# Fitting a minibinder to a ring-hydroxylating dioxygenase

The surface this binder covers is a patchwork of loops, short stretches of strand and an arginine-bearing helix. It belongs to an aromatic-ring-hydroxylating dioxygenase from Sphingomonadaceae, and the 77-residue minibinder meets it with its second and third helices and the loop between them.

Target sequence: MTTSIFAPTTATPRVAQVITLAEAQALIWQEAELLDTLGYKAWLDLWTAEGYYVIPTERGDGDPVVQLNLLYDDDAMRRMRVKRLTSGFAMASSPPARTVRTVSRFVVAASEPGLIAVRGAQILVEYKYDRTRIIAADVTYRIVATDDGLKLDQKVVTLINADDPLHGIGYLL

Starting binder: SENEEMKAKLEELREEFRKVVAKIKDPETKKEFERLDRIMKSNLENFSPDPLPQYFLQDMIKYGLRKAEETVAAAEQ

Structure prediction before any mutation:
């Protein structure tokens, strides 16, 4: 049985609208900017209530629903991470990591009225403790049209070294 | 210190995880959990002094433990 990352949720109202790649790119870049500028409350608003934020344990074609992941966040978990991120900045005694990321190399993986799935590449540069590191990933996005505009319904961040230890990550990828 | 207390708490939680994983019979399933365990171990060996990475690790271990428990429960049915 094949379970696609493109299967829509049944709980999110969908508007029968063709979503262009350009519109999907605009949402993806808005998300990237929000994360790099610490716009976490607005970031939460980009999501459907039923959406999942996923980081797998390994590279591959695994179904995020049934495979083991590093994280698999529903709405409650996304809100809890944001609460920590906003509390950590208010209480932090050490410098937070600074990030800048680009997302590009977009390929449409699926398209139907009200839904588009897009694959891409994310390059994130982290600066912390006077050191720079690069975190690279393949990303996939499922984007749906709703009465409130386009929303993220699934984001899968597959790190290029997903099955190797990755240390010290305290932000959203 | 708070860092030492958090690390000890997470080491204990990882040991709970490892005990549950030991009950998993299917070798391929067990290898998936053992991969996650290596990531947990490495993060504990390179334990961050910063609270946000510590919470990330905590959530990873809690998620892993829950998934391992579900896997064992499903196999027993």
């Amino acid at each position: 049985m094949t379970t696609s990352i493109f299967a829509p949720t049944t709980a999110t109202p969908r508007v029968a609208q063709v979503i262009t790649l350009a519109e999907a790119q605009a949402l993806i870049w808005q998300e990237a900017e929000l994360l790099d500028t610490l716009g976490y409350k607005a970031w939460l608003d980009l999501w459907t209530a039923e959406g999942y934020y996923v980081i797998p344990t390994e590279r591959g074609d695994g179904d995020p629903v049934v495979q083991l992941n590093l994280l698999y966040d529903d709405d409650a978990m996304r809100r809890m991470r944001v609460k920590r991120l906003t509390s950590g900045f208010a209480m932090a005694s050490s410098p937070p990591a600074r990030t800048v990321r680009t997302v590009s190399r977009f390929v449409v993986a699926a398209s139907e009225p009200g839904l588009i799935a897009v694959r891409g590449a994310q390059i994130l540069v982290e600066y912390k403790y006077d050191r720079t590191r690069i975190i690279a990933a393949d990303v996939t996005y499922r984007i749906v049209a709703t009465d409130d505009g386009l929303k993220l319904d699934q984001k899968v961040v597959t790190l290029i070294n997903a099955d190797d230890p990755l240390h010290g990550i305290g932000y959203l990828l | 210190s708070e860092n030492e207390e958090m690390k000890a708490k997470l080491e204990e939680l990882r040991e709970e995880f490892r005990k549950v994983v030991a009950k998993i019979k299917d070798p391929e399933t067990k290898k998936e959990f053992e991969r996650l365990d290596r990531i947990m171990k490495s993060n504990l060996e390179n334990f961050s002094p910063d609270p946000l990475p510590q919470y990330f690790l905590q959530d990873m271990i809690k998620y892993g433990l829950r998934k391992a428990e579900e896997t064992v429960a499903a196999a027993e049915q």

All structures and binding effects here are computed rather than measured. Each design modifies the parent sequence, meaning the best so far. Substituted residues are always the binder's, and their contact partners are the target's.

## Along the third helix

The first design combines Leu52→Asn and Phe56→Ile. Leu52 rests against target Arg84, Leu85 and Gly170, and Phe56 against Leu71 and Ile169. With these substitutions, the binder is predicted to hold the target less firmly. Both new residues touch only Gly170, so reduced hydrophobic packing may be the cost in this sequence.

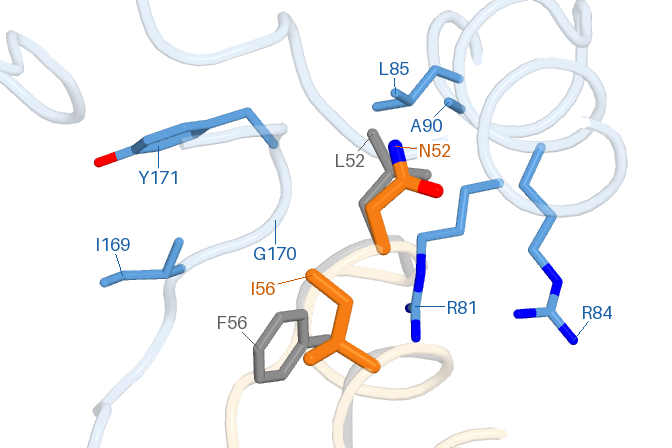
Leu52→Asn and Phe56→Ile near target Arg84, Leu85 and Gly170, with old side chains gray, new ones orange and target residues blue. Throughout, dashed lines are the polar contacts of just the one model drawn; some don't hold up in repeat predictions, and the text doesn't count them.

Next come Pro53→Ala and Lys67→Arg. The proline lies against target Gly168, Ile169 and Gly170, and the lysine against Leu68. In this variant, modelled binding is stronger, and it becomes the parent sequence. Ala53 keeps only Gly168, and binder Asp50 loses target Tyr129. Arg67, however, retains Leu68 and hydrogen-bonds to the backbone of target Val66 and Gln67. Those bonds may outweigh the losses, though neither substitution is tested alone.

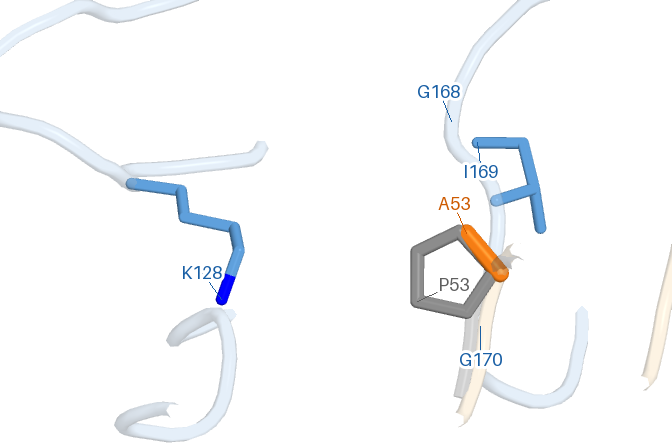
Pro53→Ala beside target Gly168, Ile169 and Gly170.

## Across both helices

Arg35→Tyr and Tyr63→Glu replace an arginine salt-bridged to target Glu58 and a tyrosine that touches Leu68 and Tyr72 and hydrogen-bonds to Asn69. Built into the parent sequence, they loosen predicted binding. Tyr35 finds target Thr57 and the Asp163 backbone, while Glu63 only grazes Asn69 and Tyr72. Lost packing at position 63 is a plausible cause.

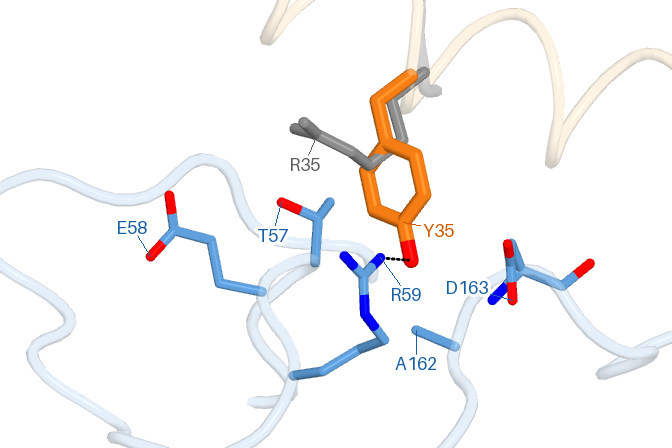
Arg35→Tyr near target Thr57, Glu58 and Asp163.

Leu52→Ala and Tyr63→Ala change the leucine against target Arg84, Leu85, Ala90 and Gly170, and the tyrosine against Leu68, Asn69 and Tyr72. There is reason to expect weaker binding. Ala52 reaches only Gly170, Ala63 has no lasting partner, and binder Pro51 leaves target Ser93. Methyl groups probably cover too little of these patches.

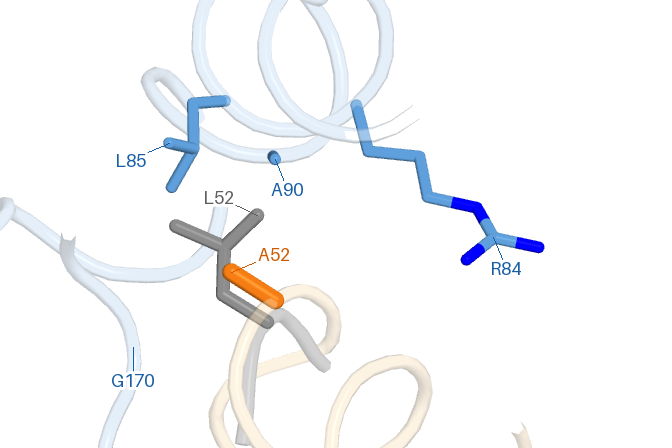
Leu52→Ala among target Arg84, Leu85, Ala90 and Gly170.

Binder Leu36 sits against target Thr57 and Leu68, and the binder loop's Asn46 against His167. Leu36→Asn with Asn46→Tyr is expected to lower affinity. Asn36 keeps only Leu68, Tyr46 gains no partner, and binder Tyr63 loses its bond to the Asn69 backbone. A polar amide may suit Leu68 less well than leucine does.

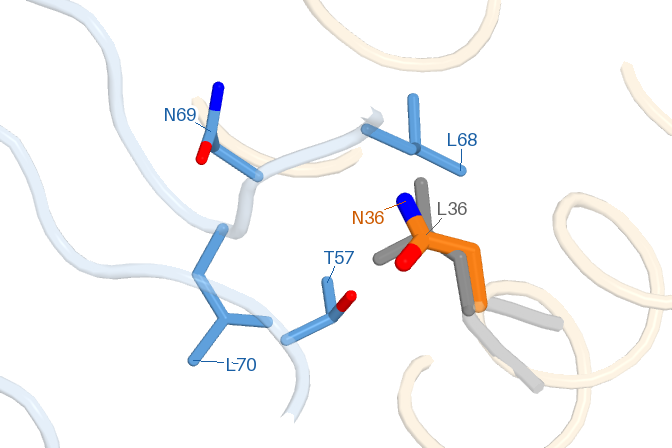
Leu36→Asn near target Thr57 and Leu68.

Tyr55→Glu and Phe56→Leu exchange neighboring rings, the first touching target Arg84, the second Leu71 and Ile169. With this pair, the modelled binder holds the target far less firmly. Glu55 adds a salt bridge to Arg84, while Leu56 keeps only Leu71. The bridge may not compensate for removing two aromatic surfaces, but the contacts leave the size of the drop unexplained.

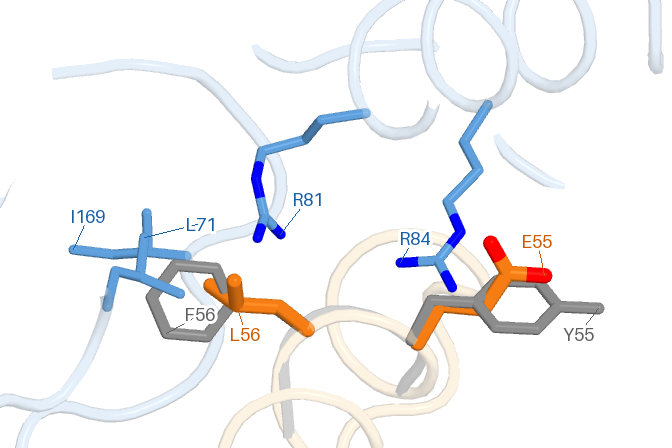
Tyr55→Glu and Phe56→Leu near target Leu71, Arg84 and Ile169.

## Around the target's C-terminal loop

Arg35→Tyr now accompanies Asn43→Gln. Arg35 pairs with target Glu58, while Asn43, also on the second helix, touches His167 and bonds to the Leu166 backbone. Predicted binding is about as strong as in the parent sequence, which is retained. Gln43 keeps only His167, but Tyr35 meets target Thr57 and hydrogen-bonds to Asp163, perhaps balancing the losses.

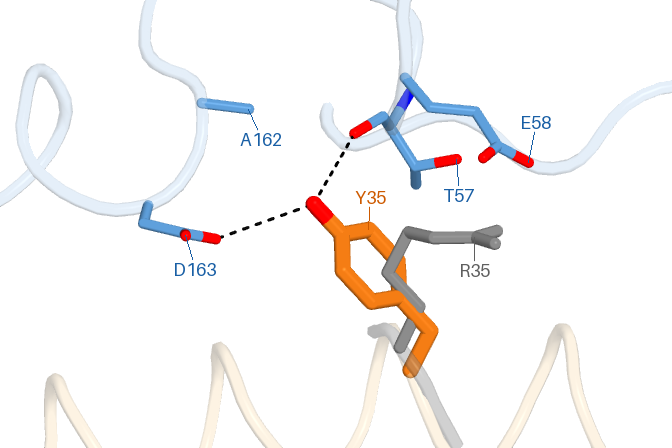
Arg35→Tyr beside target Thr57, Glu58, Ala162 and Asp163.

Asn43→Ser and Phe56→Thr alter that same asparagine and the ring against target Leu71 and Ile169. Introduced together, they roughly preserve computed binding and are not carried forward. Both new side chains merely brush the target, and binder Ser42 loses target Pro165. The contacts do not explain this tolerance.

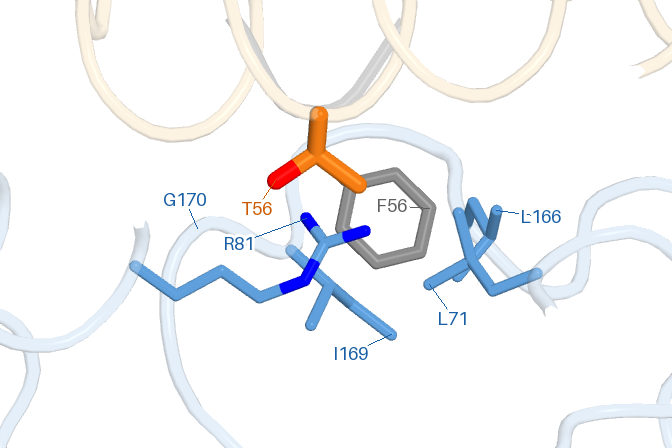
Phe56→Thr near target Leu71, Arg81 and Ile169.

Asp50→Met and Ala53→Met replace a loop residue salt-bridged to target Lys128 and a helix residue touching Gly168. There is reason to expect much weaker binding. Met50 lies against Ser94, Lys128 and Tyr129, and Met53 still touches only Gly168. Elsewhere, binder Arg35 trades target Glu58 for the Thr57 backbone, and binder Pro51 loses Ser93. The two missing salt bridges may account for the decline.

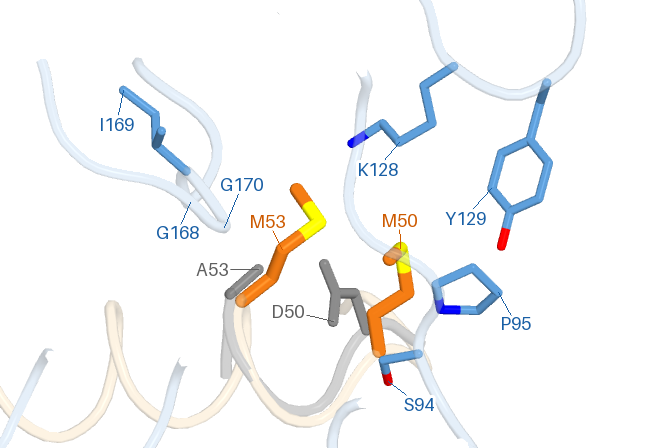
Asp50→Met and Ala53→Met near target Ser94, Lys128 and Gly168.

## The target's central strand and its flanks

Binder Phe56 contacts target Leu71 and Ile169, while Tyr63 contacts Leu68, Asn69 and Tyr72. Phe56→Ile with Tyr63→Leu is expected to leave affinity about intact, and the parent sequence stays. Ile56 shifts to Gly170, Leu63 settles against Leu71 and Tyr72, and binder Ile39 gains target Asp163. Leucine's hydrophobic packing may stand in for the tyrosine's hydrogen bonds.

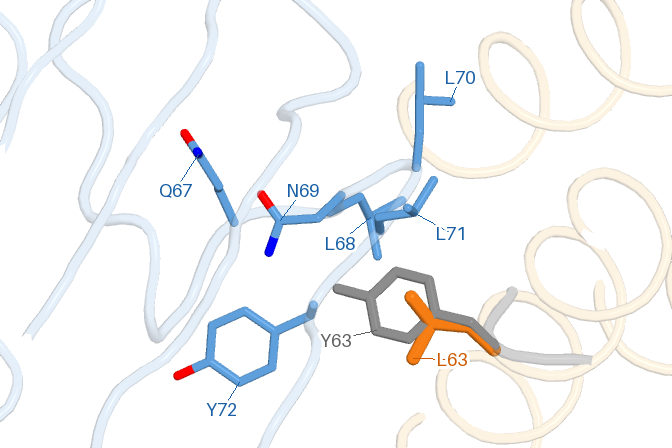
Tyr63→Leu beside target Asn69, Leu71 and Tyr72.

Asn43→Leu and Tyr55→Gln change the partners of the target's Leu166 backbone and Arg84, respectively. With both, the binder is predicted to grip less firmly. The new residues still touch those sites, but Leu43 cannot supply the hydrogen bond. Binder Ser42 switches its bond from His167 to the Leu166 backbone, and Tyr63 loses its bonds to Asn69. Since other variants tolerate losing the Asn43 bond, the wider rearrangement or the missing Tyr55 ring may matter more.

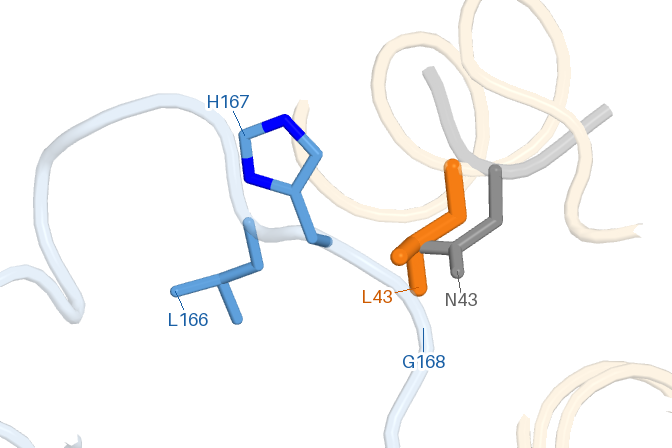
Asn43→Leu near target Leu166, His167 and Gly168.

Tyr63→Phe and Arg67→Ala involve the hydrogen-bond partners of target Asn69 and of the Val66 and Gln67 backbone. In this variant, predicted binding is far weaker than in the parent sequence. Phe63 contacts Met77 instead, and Ala67 scarcely reaches target Phe6 and Leu68. Releasing both attachments probably unfastens this end of the helix.

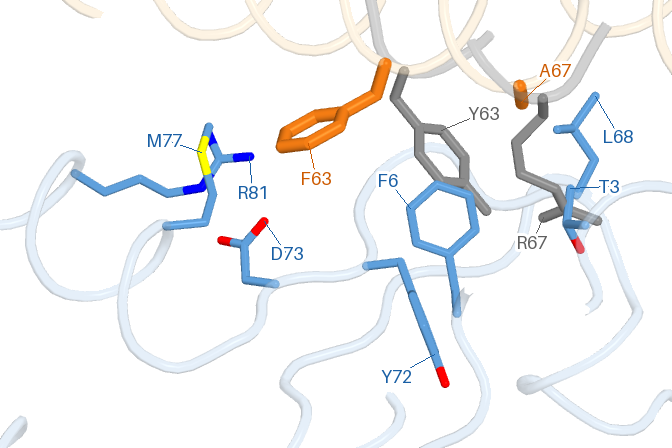
Tyr63→Phe and Arg67→Ala near target Phe6, Leu68 and Met77.

Leu36→Arg and Asp59→Glu replace the leucine against target Thr57 and Leu68 and an aspartate that touches Met77 and salt-bridges to Arg81 and Arg84. Placed in the parent sequence, they sharply loosen modelled binding. Arg36 bonds to the target's Val66 backbone, while binder Arg67 loses Leu68 and other contacts shift. Glu59 keeps Met77 but neither salt bridge, suggesting that side-chain length matters alongside charge.

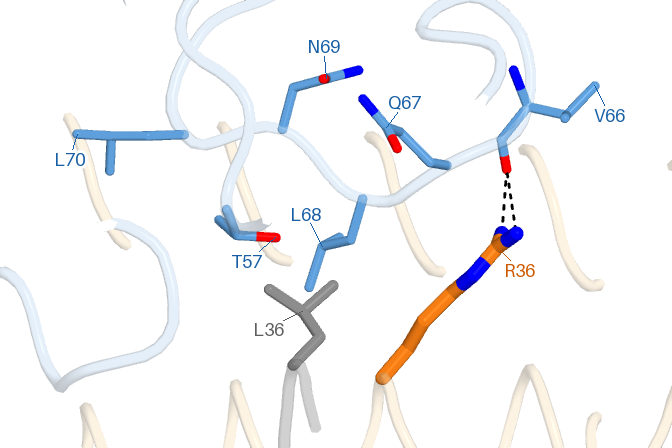
Leu36→Arg near target Val66, Gln67 and Leu68.

Glu32→Ser and Tyr63→Leu change two residues touching target Leu68, with the tyrosine also meeting Asn69 and Tyr72. There is reason to expect stronger binding, and this design becomes the parent sequence. Leu63 fits against Asn69, Leu71 and Tyr72, while Ser32 hardly meets Leu68 and binder Leu36 loses it. Packing along the strand may help, but Tyr63→Leu was neutral alongside Phe56→Ile, so the credit belongs to the pair.

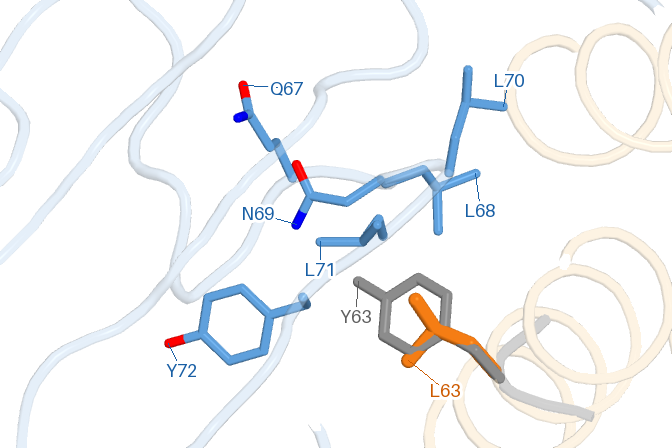
Tyr63→Leu among target Leu68, Asn69, Leu71 and Tyr72.

In this parent sequence, Leu52 touches target Arg84, Leu85, Ala90 and Gly170, and Phe56 touches Leu71 and Ile169. Repeating Leu52→Asn with Phe56→Ile is expected to leave affinity about unchanged, and the pair is not kept. Both reach Gly170, Asn52 also retains Leu85, and binder Asn43 loses its Leu166 backbone bond. Keeping Leu85 may be why the pair is better tolerated than in the starting sequence.

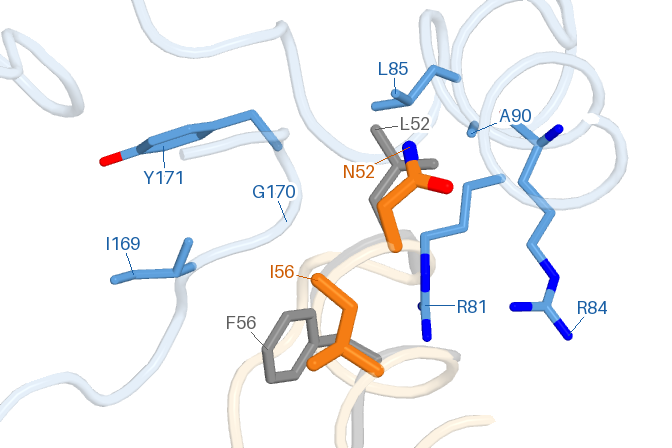
Leu52→Asn and Phe56→Ile near target Leu85, Ile169 and Gly170.

## What this surface wants

The best design, predicted to bind more strongly than the start and with a confidently modelled interface, carries Glu32→Ser, Pro53→Ala, Tyr63→Leu and Lys67→Arg.

Final binder: SENEEMKAKLEELREEFRKVVAKIKDPETKKSFERLDRIMKSNLENFSPDPLAQYFLQDMIKLGLRRAEETVAAAEQ

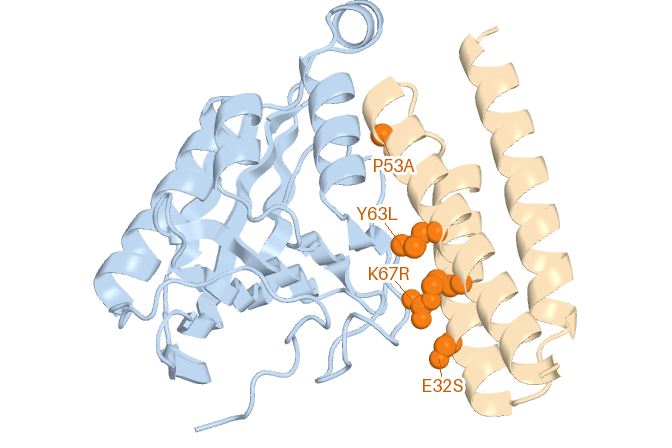
The final complex, with the target pale blue, the binder pale orange and side chains that differ from the start as orange spheres.

Because substitutions come in pairs, single-position preferences are inferences. The predictions favor polar anchors on the binder: Asp50 facing target Lys128, Asp59 facing Arg81 and Arg84, and Arg67 bonding to the Val66 and Gln67 backbone. They also favor leucine at binder positions 36 and 63, a small residue at 53, and tyrosine at 55 against target Arg84. Leu52 and Phe56 supply hydrophobic packing and Asn43 a backbone hydrogen bond, though each is replaceable in some combinations.

The predictions disfavor pairs that break the aspartate salt bridges, put polar residues at 36, leave alanine or glutamate at 63, or remove the hydrogen bonds of 63 and 67 together.